The target was EKC/KEOPS complex subunit PCC1 from Debaryomyces hansenii.

Target sequence: MTTQTITDEKLSHQVSINIPFESEKQASIACNSLSPDLILRSTELSVSCRSSDRNLICEFSGSSDRVIRVAISSVIDNLKTIIECMDEFDAKEDVIFTEA

Starting minibinder, 94 residues: SRKAYLESLLENLKISVDFSLPEGDILHIVFSPGPGEGVNIAVEARPKEPKSEREKREIAEKLLSFKLVRDIVRDFAELHLTVARIIRKKIAKN

Modelled complex:
Amino acid sequence: MTTQTITDEKLSHQVSINIPFESEKQASIACNSLSPDLILRSTELSVSCRSSDRNLICEFSGSSDRVIRVAISSVIDNLKTIIECMDEFDAKEDVIFTEA
Amino acid sequence: SRKAYLESLLENLKISVDFSLPEGDILHIVFSPGPGEGVNIAVEARPKEPKSEREKREIAEKLLSFKLVRDIVRDFAELHLTVARIIRKKIAKN
């Protein structure tokens, strides 16, 4: 059974994930945490993340359903970690951004 | 407060998807928190001409069968539960 996915050939997928953070600083930190590992550019997949105001915006463009699914799952796994890390940073406040 | 932000995030988390169709129509799909631990799926077809409610329902039913849509539902639910777990951990510590 090799012809199960009509979406693989007939849809140009664009997927957007929008996460509203508490501050512009948080959104920027989340964006920077994602950028080194997940910015991919190829003929089959483009993934980019940016921050705008308090929002983290991740945009996916892909040639098939399969490449988009893998990319989305990867970003969401990283977002779980980022949100947990931000909780830890808040508990240690000011240490990271204050240099004497 | 940070607890209030996390509770707001839990209620306002969403993922949106635009699918381009061959005739130039766009399907706009929004995933958001549903009742309990469920996921709400809102579908808006943005055709050049209006579609009836029956046509919109048929599109939504077909989309629910797509693997991409089902995977986004799963991933959304897992992210939502992660935020809920962080909130519960903070409550239990106090």
């Amino acid at each position: 059974m090799t012809t199960q996915t009509i979406t693989d050939e007939k849809l140009s997928h664009q997927v957007s994930i929008n996460i509203p953070f508490e501050s512009e600083k948080q959104a920027s930190i989340a964006c920077n945490s994602l950028s080194p590992d997940l910015i991919l550019r190829s003929t089959e997949l483009s993934v980019s993340c940016r921050s705008s105001d308090r929002n983290l915006i991740c945009e996916f463009s892909g040639s098939s359903d399969r490449v988009i699914r893998v990319a989305i799952s990867s970003v969401i796994d990283n977002l779980k970690t980022i949100i947990e890390c931000m909780d830890e940073f808040d508990a240690k406040e000011d240490v990271i951004f204050t240099e004497a | 407060s940070r607890k209030a932000y996390l509770e707001s995030l839990l209620e306002n988390l969403k993922i949106s998807v635009d699918f381009s169709l061959p005739e130039g129509d766009i399907l706009h799909i929004v995933f958001s928190p549903g009742p309990g631990e469920g996921v709400n799926i809102a579908v808006e077809a943005r055709p050049k001409e209006p579609k009836s409610e029956r046509e919109k329902r048929e599109i939504a039913e077909k989309l629910l069968s797509f693997k991409l849509v089902r995977d986004i539902v799963r991933d959304f639910a897992e992210l939502h539960l992660t935020v809920a777990r962080i909130i519960r951990k903070k409550i239990a510590k106090n």

All structures and effects on binding described here were predicted by computation, and none was measured.

## Variant 1: positions 66 and 71

The starting binder, the first working design, received serine in place of Phe66 and glutamate in place of Asp71. Phe66, in a loop, had rested against target Thr7, while Asp71, on helix 3, had formed a salt bridge with target Arg69. Predicted binding was essentially unchanged, and neither edit was kept. The pose shifted and Ser66 found no lasting partner, but Glu71 preserved the bridge, as might be expected of another acidic side chain.

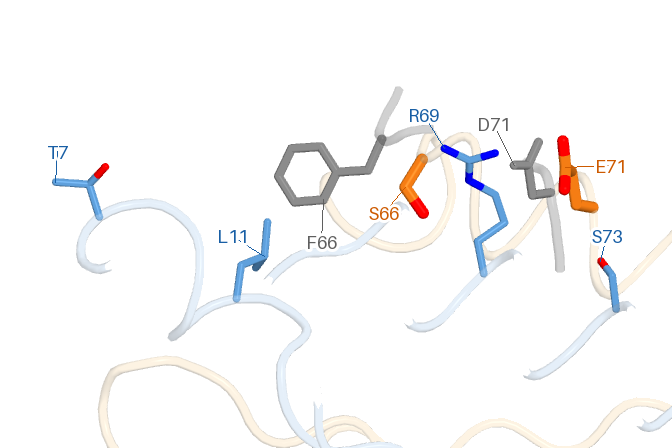
Serine in place of Phe66 and glutamate in place of Asp71, with old side chains gray, new ones orange, and target Thr7, Leu11, Arg69 and Ser73 blue. Throughout, dashed lines are the polar contacts of just the one model drawn; a bond that most other predictions lack is treated as absent in the text.

## Variant 2: positions 2, 16 and 90

This variant carried histidine in place of Arg2, arginine in place of Ser16 and histidine in place of Lys90. The helical residues Arg2 and Lys90 had formed salt bridges with target Asp90 and Asp87, respectively, and Ser16, on strand 1, had paired backbones with the target's own Ser16. The variant ranked about level and was set aside. In a shifted pose, both bridges and that backbone bond were gone, although His90 hydrogen-bonded to target Asp87. New nonpolar contacts elsewhere may have compensated.

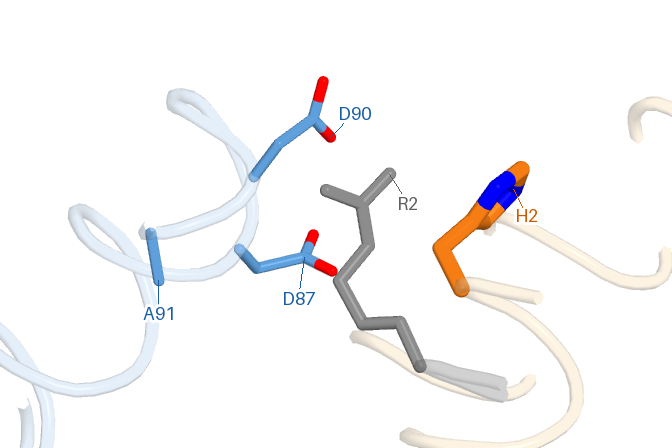
Histidine in place of Arg2, near target Asp87, Asp90 and Ala91.

## Variant 3: position 75

The single edit was lysine in place of Asp75, a helix 3 residue that had hydrogen-bonded to target Ser73 and touched target Ile76. Predicted affinity rose sharply, and this became the working design. Lys75 lay against both residues and added a salt bridge to target Asp77. The likely reason was charge complementarity: a positive group replaced a negative one near a target carboxylate. The binder also resettled, bringing its Leu9 against target Glu22 and its Ile15 against target Ile19, with strand 1 paired two residues further along the target strand.

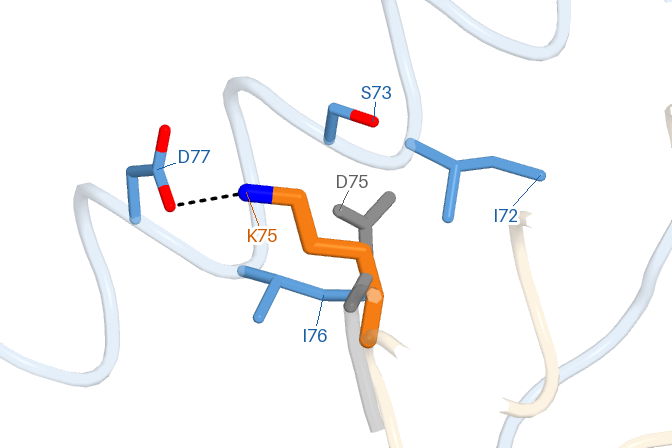
Lysine in place of Asp75, with target Ile72, Ser73, Ile76 and Asp77.

## Variant 4: positions 16, 17 and 89

The edits were leucine in place of Ser16, tyrosine in place of Val17 and histidine in place of Lys89. Ser16 had shared a backbone hydrogen bond with target Asn18, Val17 had touched target Ile17, and Lys89, on helix 3, had bridged to target Asp87. The variant ranked lower and was dropped. Leu16 paired with target Ser16, Tyr17 hydrogen-bonded to target His13, and His89 lost the bridge. Either the slipped strand or the missing charge pair could have been responsible.

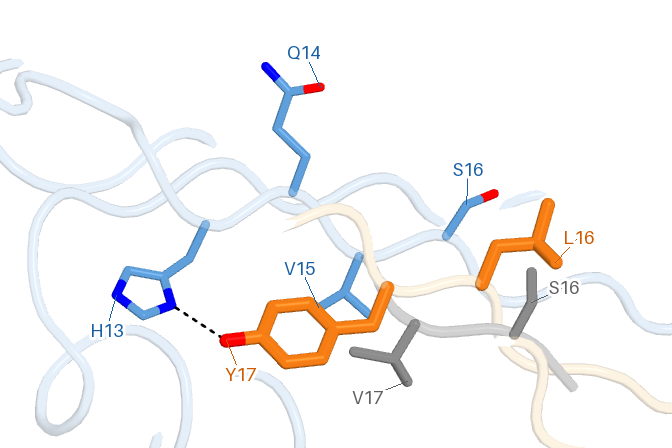
Leucine in place of Ser16 and tyrosine in place of Val17, with the old binder overlaid on the new pose beside target His13 to Ser16.

## Variant 5: positions 17 and 19

Strand 1 received methionine in place of Val17 and isoleucine in place of Phe19, whose partners had been target Ile17 and Val15, respectively. Predicted binding was greatly reduced, and the working design stood. Both contacts survived and Met17 also reached target Val15, so the local contacts offered little explanation. Losses elsewhere, including binder Ile15 against target Ile19, suggested that the new shapes disturbed the surrounding fit.

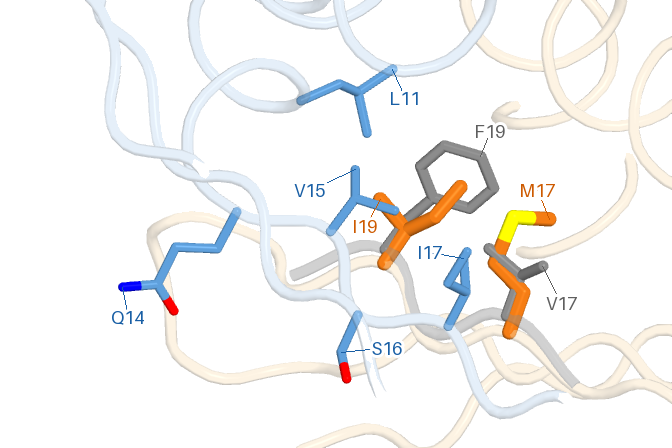
Methionine in place of Val17 and isoleucine in place of Phe19, opposite target Val15 and Ile17.

## Variant 6: positions 6 and 18

Histidine was put in place of both Leu6 and Asp18. Leu6, on helix 1, had only grazed target Glu22, whereas Asp18, on strand 1, had paired backbones with target Ser16. This variant ranked far lower and was discarded. It could not be placed reliably on the target, leaving no contacts from which to assign the loss to either edit.

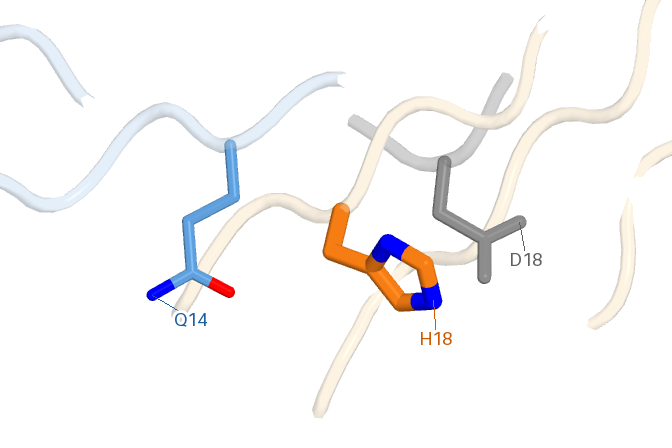
Histidine in place of Asp18, with the old binder overlaid on the new pose near target Gln14.

## Variant 7: positions 18 and 86

Glutamine in place of Asp18 came with leucine in place of Ile86. Asp18 had bonded to the backbone of target Ser16, and Ile86, on helix 3, had sat against target Ile83, Glu84 and Asp87. Predicted affinity fell steeply, so neither edit was retained. Leu86 kept the same neighbors, but Gln18 paired with target Gln14, as position 18 had in the starting design. The loss plausibly reflected this return to the earlier strand alignment.

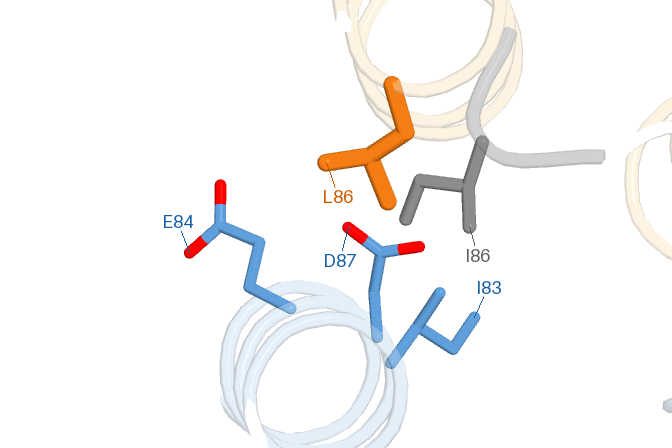
Leucine in place of Ile86, against target Ile83, Glu84 and Asp87.

## Variant 8: positions 18 and 75

Here the binder had glutamate in place of Asp18, the backbone partner of target Ser16, and aspartate in place of Lys75, the charge partner of target Asp77. It ranked far below the working design and was abandoned. Glu18 only brushed the target strand, and Asp75 hydrogen-bonded to target Ser73 with no salt bridge. Undoing the edit of variant 3 may have sufficed to cause the fall, so the effect of Glu18 remained uncertain.

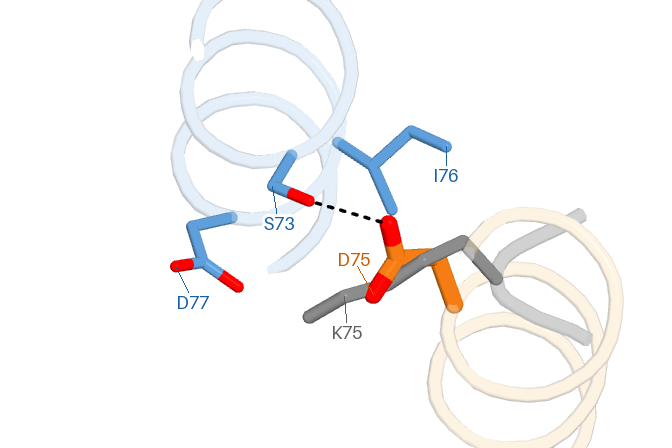
Aspartate in place of Lys75, with target Ser73, Ile76 and Asp77.

## Variant 9: position 89

The only edit was arginine in place of Lys89, which had formed a salt bridge with target Asp87. Predicted binding was much reduced, and the working design kept its lysine. Arg89 made the same bridge, but the pose moved, parting binder Tyr5 and Leu9 from target Glu22, and binder Ile15 from target Ile19. The cost seemed to lie in this rearrangement, which the local chemistry did not explain.

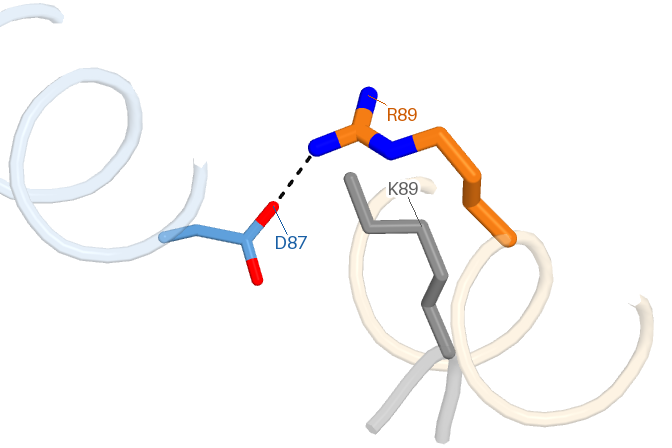
Arginine in place of Lys89, beside target Asp87.

## Variant 10: positions 45 and 62

Leucine was introduced in place of both Ala45, on strand 3, and Lys62, on helix 2. Neither had made a persistent contact with the target. Predicted affinity fell, and the pair was left behind. Leu45 still had no partner, and Leu62 scarcely reached target Ile6. Helix 3 lost contacts with target Ile72 and Ile83, pointing to an indirect effect.

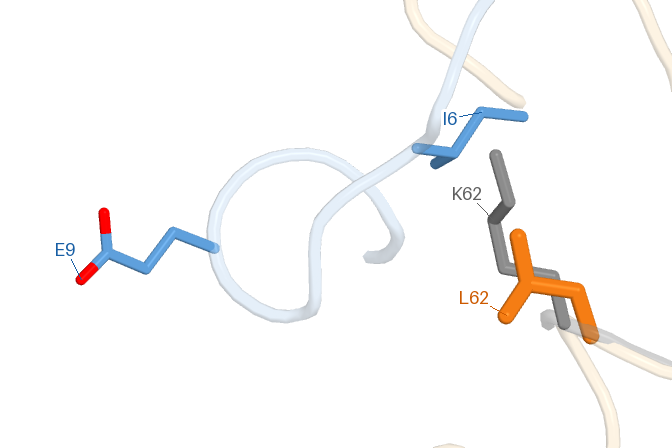
Leucine in place of Lys62, near target Ile6 and Glu9.

## Variant 11: position 66

This variant had histidine in place of Phe66, the loop residue that by then leaned on target Leu11. It ranked far lower and was not adopted. His66 hydrogen-bonded to target Asp65, and the binder shifted, giving up several helix 1 contacts with target Glu22. The phenyl ring may have steadied this particular pose, which would explain why serine had been tolerated in variant 1, before Lys75 repositioned the binder.

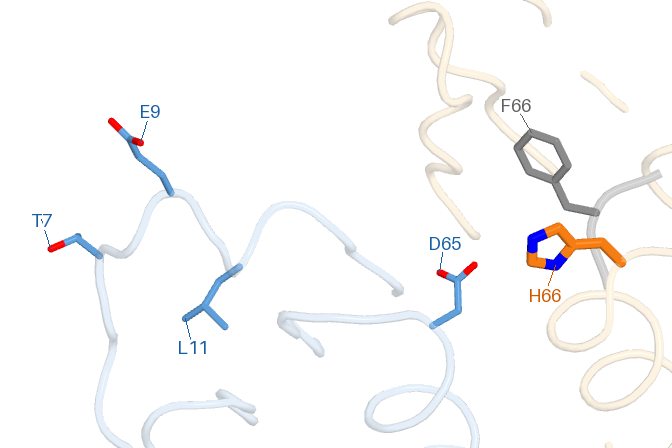
Histidine in place of Phe66, with target Thr7, Glu9, Leu11 and Asp65.

## Variant 12: positions 19 and 68

Glutamine in place of Phe19 was combined with tyrosine in place of Leu68. Phe19 had covered target Val15, and Leu68, on helix 3, had nestled among target Asp65, Ile68 and Arg69. Predicted binding was reduced, and both edits were dropped. Gln19 still touched target Val15, while Tyr68 gained a hydrogen bond to target Asp65 but lost target Ile68. Both edits put polar groups where hydrocarbon had met hydrocarbon, probably a poor exchange.

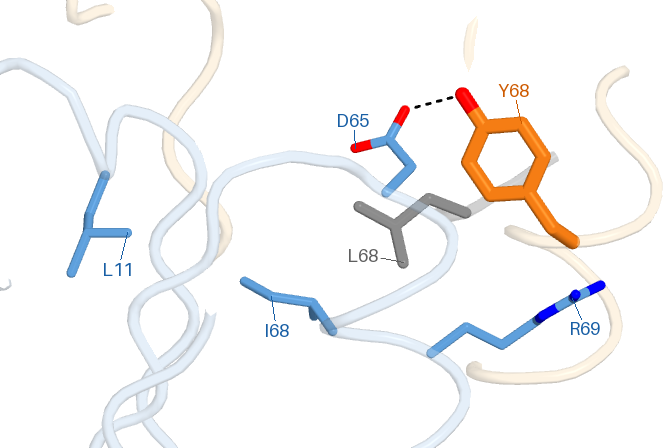
Tyrosine in place of Leu68, with target Leu11, Asp65, Ile68 and Arg69.

## Variant 13: positions 18 and 89

Tyrosine stood in place of both Asp18, which had paired with target Ser16, and Lys89, which had bridged to target Asp87. A large fall in predicted affinity left the working design as it was. Tyr18 paired with target Gln14 in the earlier alignment, and Tyr89 had no stable partner. All four variants lacking Asp18 had thus ranked far lower, suggesting a role for its side chain, although each had carried a second edit.

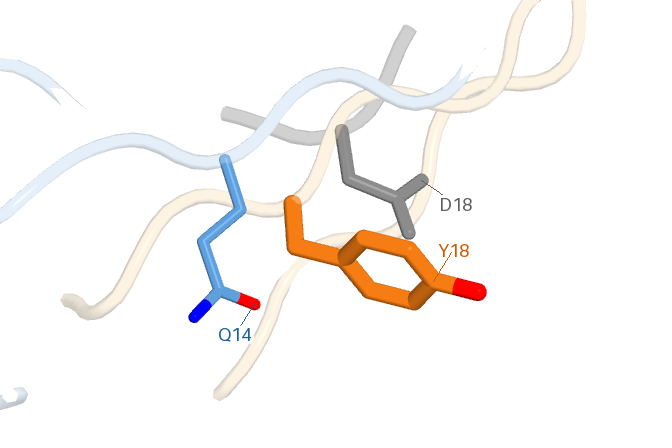
Tyrosine in place of Asp18, with the old binder overlaid on the new pose beside target Gln14.

## Variant 14: positions 14, 63 and 89

The edits were arginine in place of Lys14, tyrosine in place of Leu63 and arginine in place of Lys89. Lys14, in a loop, had skimmed target Asn18 and Pro20; Leu63, on helix 2, had lacked a regular partner; and Lys89 had bridged to target Asp87. The variant ranked higher, and all three edits entered the working design.

The arginines reproduced the lysines' contacts, while Tyr63 settled against target Leu11. Added burial by the larger ring was a plausible cause, but no variant isolated it. Arg89 had been very costly alone in variant 9, so its outcome as a single edit was a poor guide to this combination.

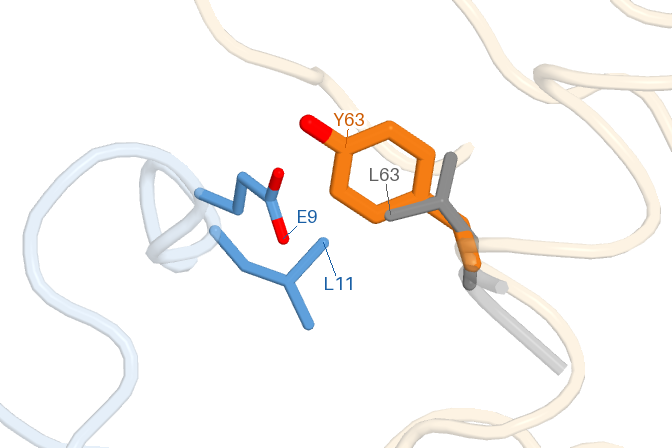
Tyrosine in place of Leu63, near target Glu9 and Leu11.

## Variant 15: positions 16 and 21

Strand 1 took glycine in place of Ser16, the backbone partner of target Asn18, and asparagine in place of Leu21, which had lightly touched target Leu11 and Ser12. Predicted affinity fell, and the variant was set aside. Gly16 kept the backbone bond, but Asn21 made no lasting contact and binder Tyr63 left target Leu11. Glycine and asparagine both tend to be poor strand formers and may have loosened this edge.

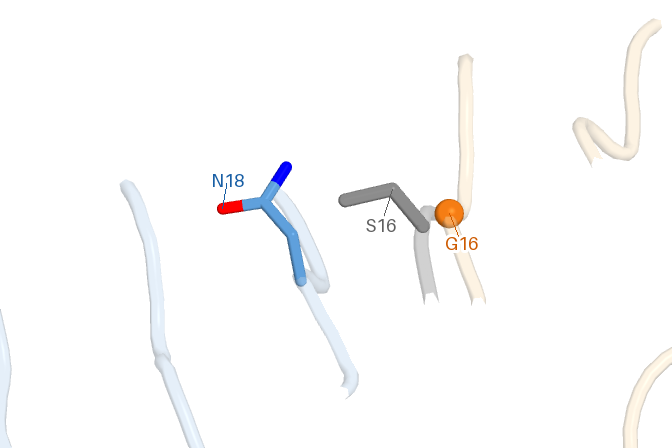
Glycine in place of Ser16, opposite target Asn18.

## Variant 16: position 16

Glutamate in place of Ser16 was tried alone, again at the residue paired with target Asn18. Predicted binding was about unchanged, so serine stayed. Glu16 made the same hydrogen bond. Because that bond joined main-chain atoms, it could presumably accommodate a longer, charged side chain.

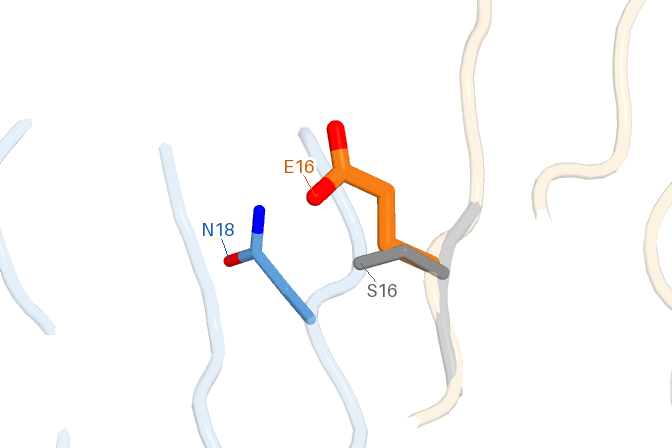
Glutamate in place of Ser16, opposite target Asn18.

## Variant 17: positions 72 and 83

Helix 3 received threonine in place of Ile72 and methionine in place of Val83. Binder Ile72 had touched the target's Ile72, and Val83 had only just reached target Ile83. Predicted binding was improved, and both edits were carried forward. Thr72 kept the existing contact, while Met83 extended to target Ile19, Phe21 and Ile83. Its long, flexible side chain probably filled this hydrophobic patch better than valine had, though the two edits were not tested separately.

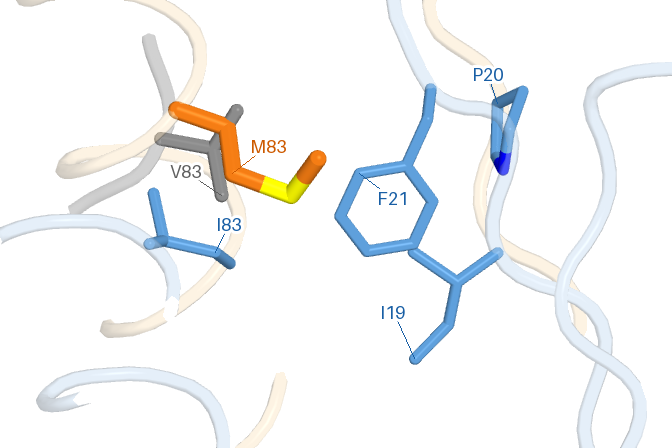
Methionine in place of Val83, with target Ile19, Pro20, Phe21 and Ile83.

## Variant 18: positions 13 and 76

Methionine in place of Leu13 accompanied leucine in place of Phe76. Leu13, in a loop, had made glancing contact with target Pro20, and Phe76, on helix 3, had pressed against target Ile17, Ile19 and Ile76. The variant ranked slightly higher and became the working design. Met13 remained peripheral. Leu76 kept target Ile17 and Ile76, while binder Leu79 took over the contact with target Ile19, perhaps giving a somewhat closer fit.

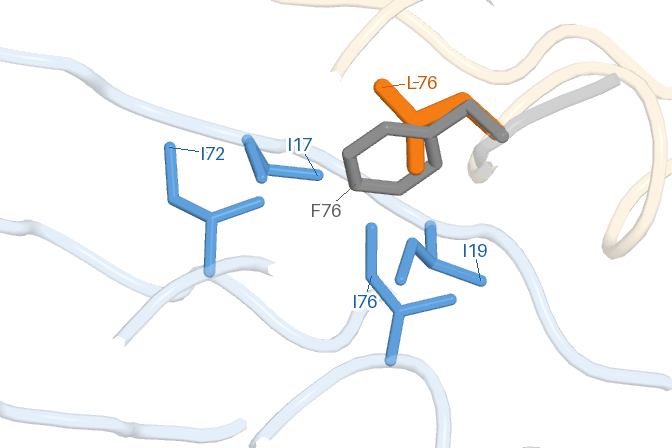
Leucine in place of Phe76, among target Ile17, Ile19, Ile72 and Ile76.

## Variant 19: positions 13 and 45

Leucine was put in place of both Met13, which had grazed target Pro20, and Ala45, which had no consistent target contact. Predicted affinity held about steady, and neither edit was kept. Leu13 was as marginal as methionine, and Leu45 gained no partner. Unless the two effects cancelled, this suggested that the small gain of variant 18 owed more to Leu76.

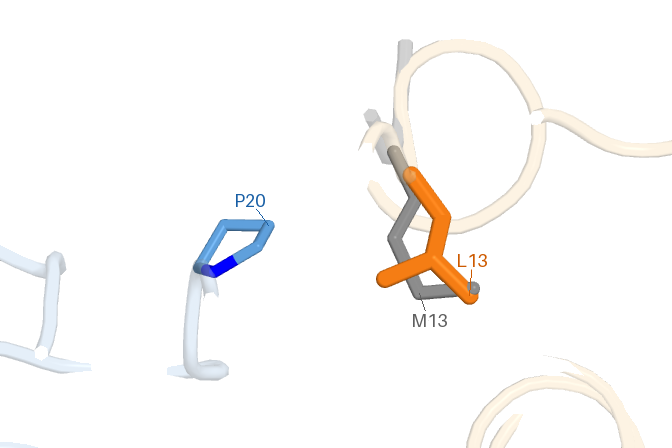
Leucine in place of Met13, near target Pro20.

## The resulting design and the target's preferences

Variant 18 was the best design overall, ranking far higher than the start with a confidently predicted interface. Its accumulated edits gave it Met13, Arg14, Tyr63, Thr72, Lys75, Leu76, Met83 and Arg89.

Final sequence: SRKAYLESLLENMRISVDFSLPEGDILHIVFSPGPGEGVNIAVEARPKEPKSEREKREIAEKYLSFKLVRDTVRKLAELHLTMARIIRRKIAKN

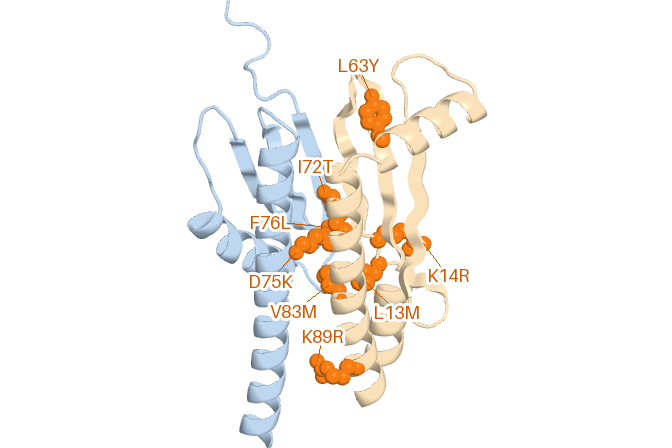
The final complex, with the target pale blue, the binder pale orange and side chains that differ from the start as orange spheres.

The predictions favored an interface carried by the binder's strand 1 and helix 3. Binder positions 16, 18 and 20 paired backbones with target Asn18, Ser16 and Gln14, while the hydrophobic Ile15, Val17 and Phe19 met target Ile19, Ile17 and Val15. Binder Tyr5 and Leu9 held helix 1 against target Glu22.

Along helix 3, the favored pattern was nonpolar side chains at 68, 76, 79 and 83, facing the target's isoleucines and bordered by complementary charges. The clearest preference was for lysine at 75, opposite target Asp77. An acid at 71 matched target Arg69, and basic residues at 89 and 90 matched target Asp87, Asp90 and Glu22.

The predictions disfavored aspartate at binder position 75, histidine at 66, and arginine at 89 without its companion edits. Variants that replaced Val17, Asp18 or Phe19 also ranked lower, although these edits were only seen in combinations. The recurring thing to avoid was a change that pulled the binder off target Ile19 and Glu22 or slid the strand pairing, even when the edited residue kept its own contacts.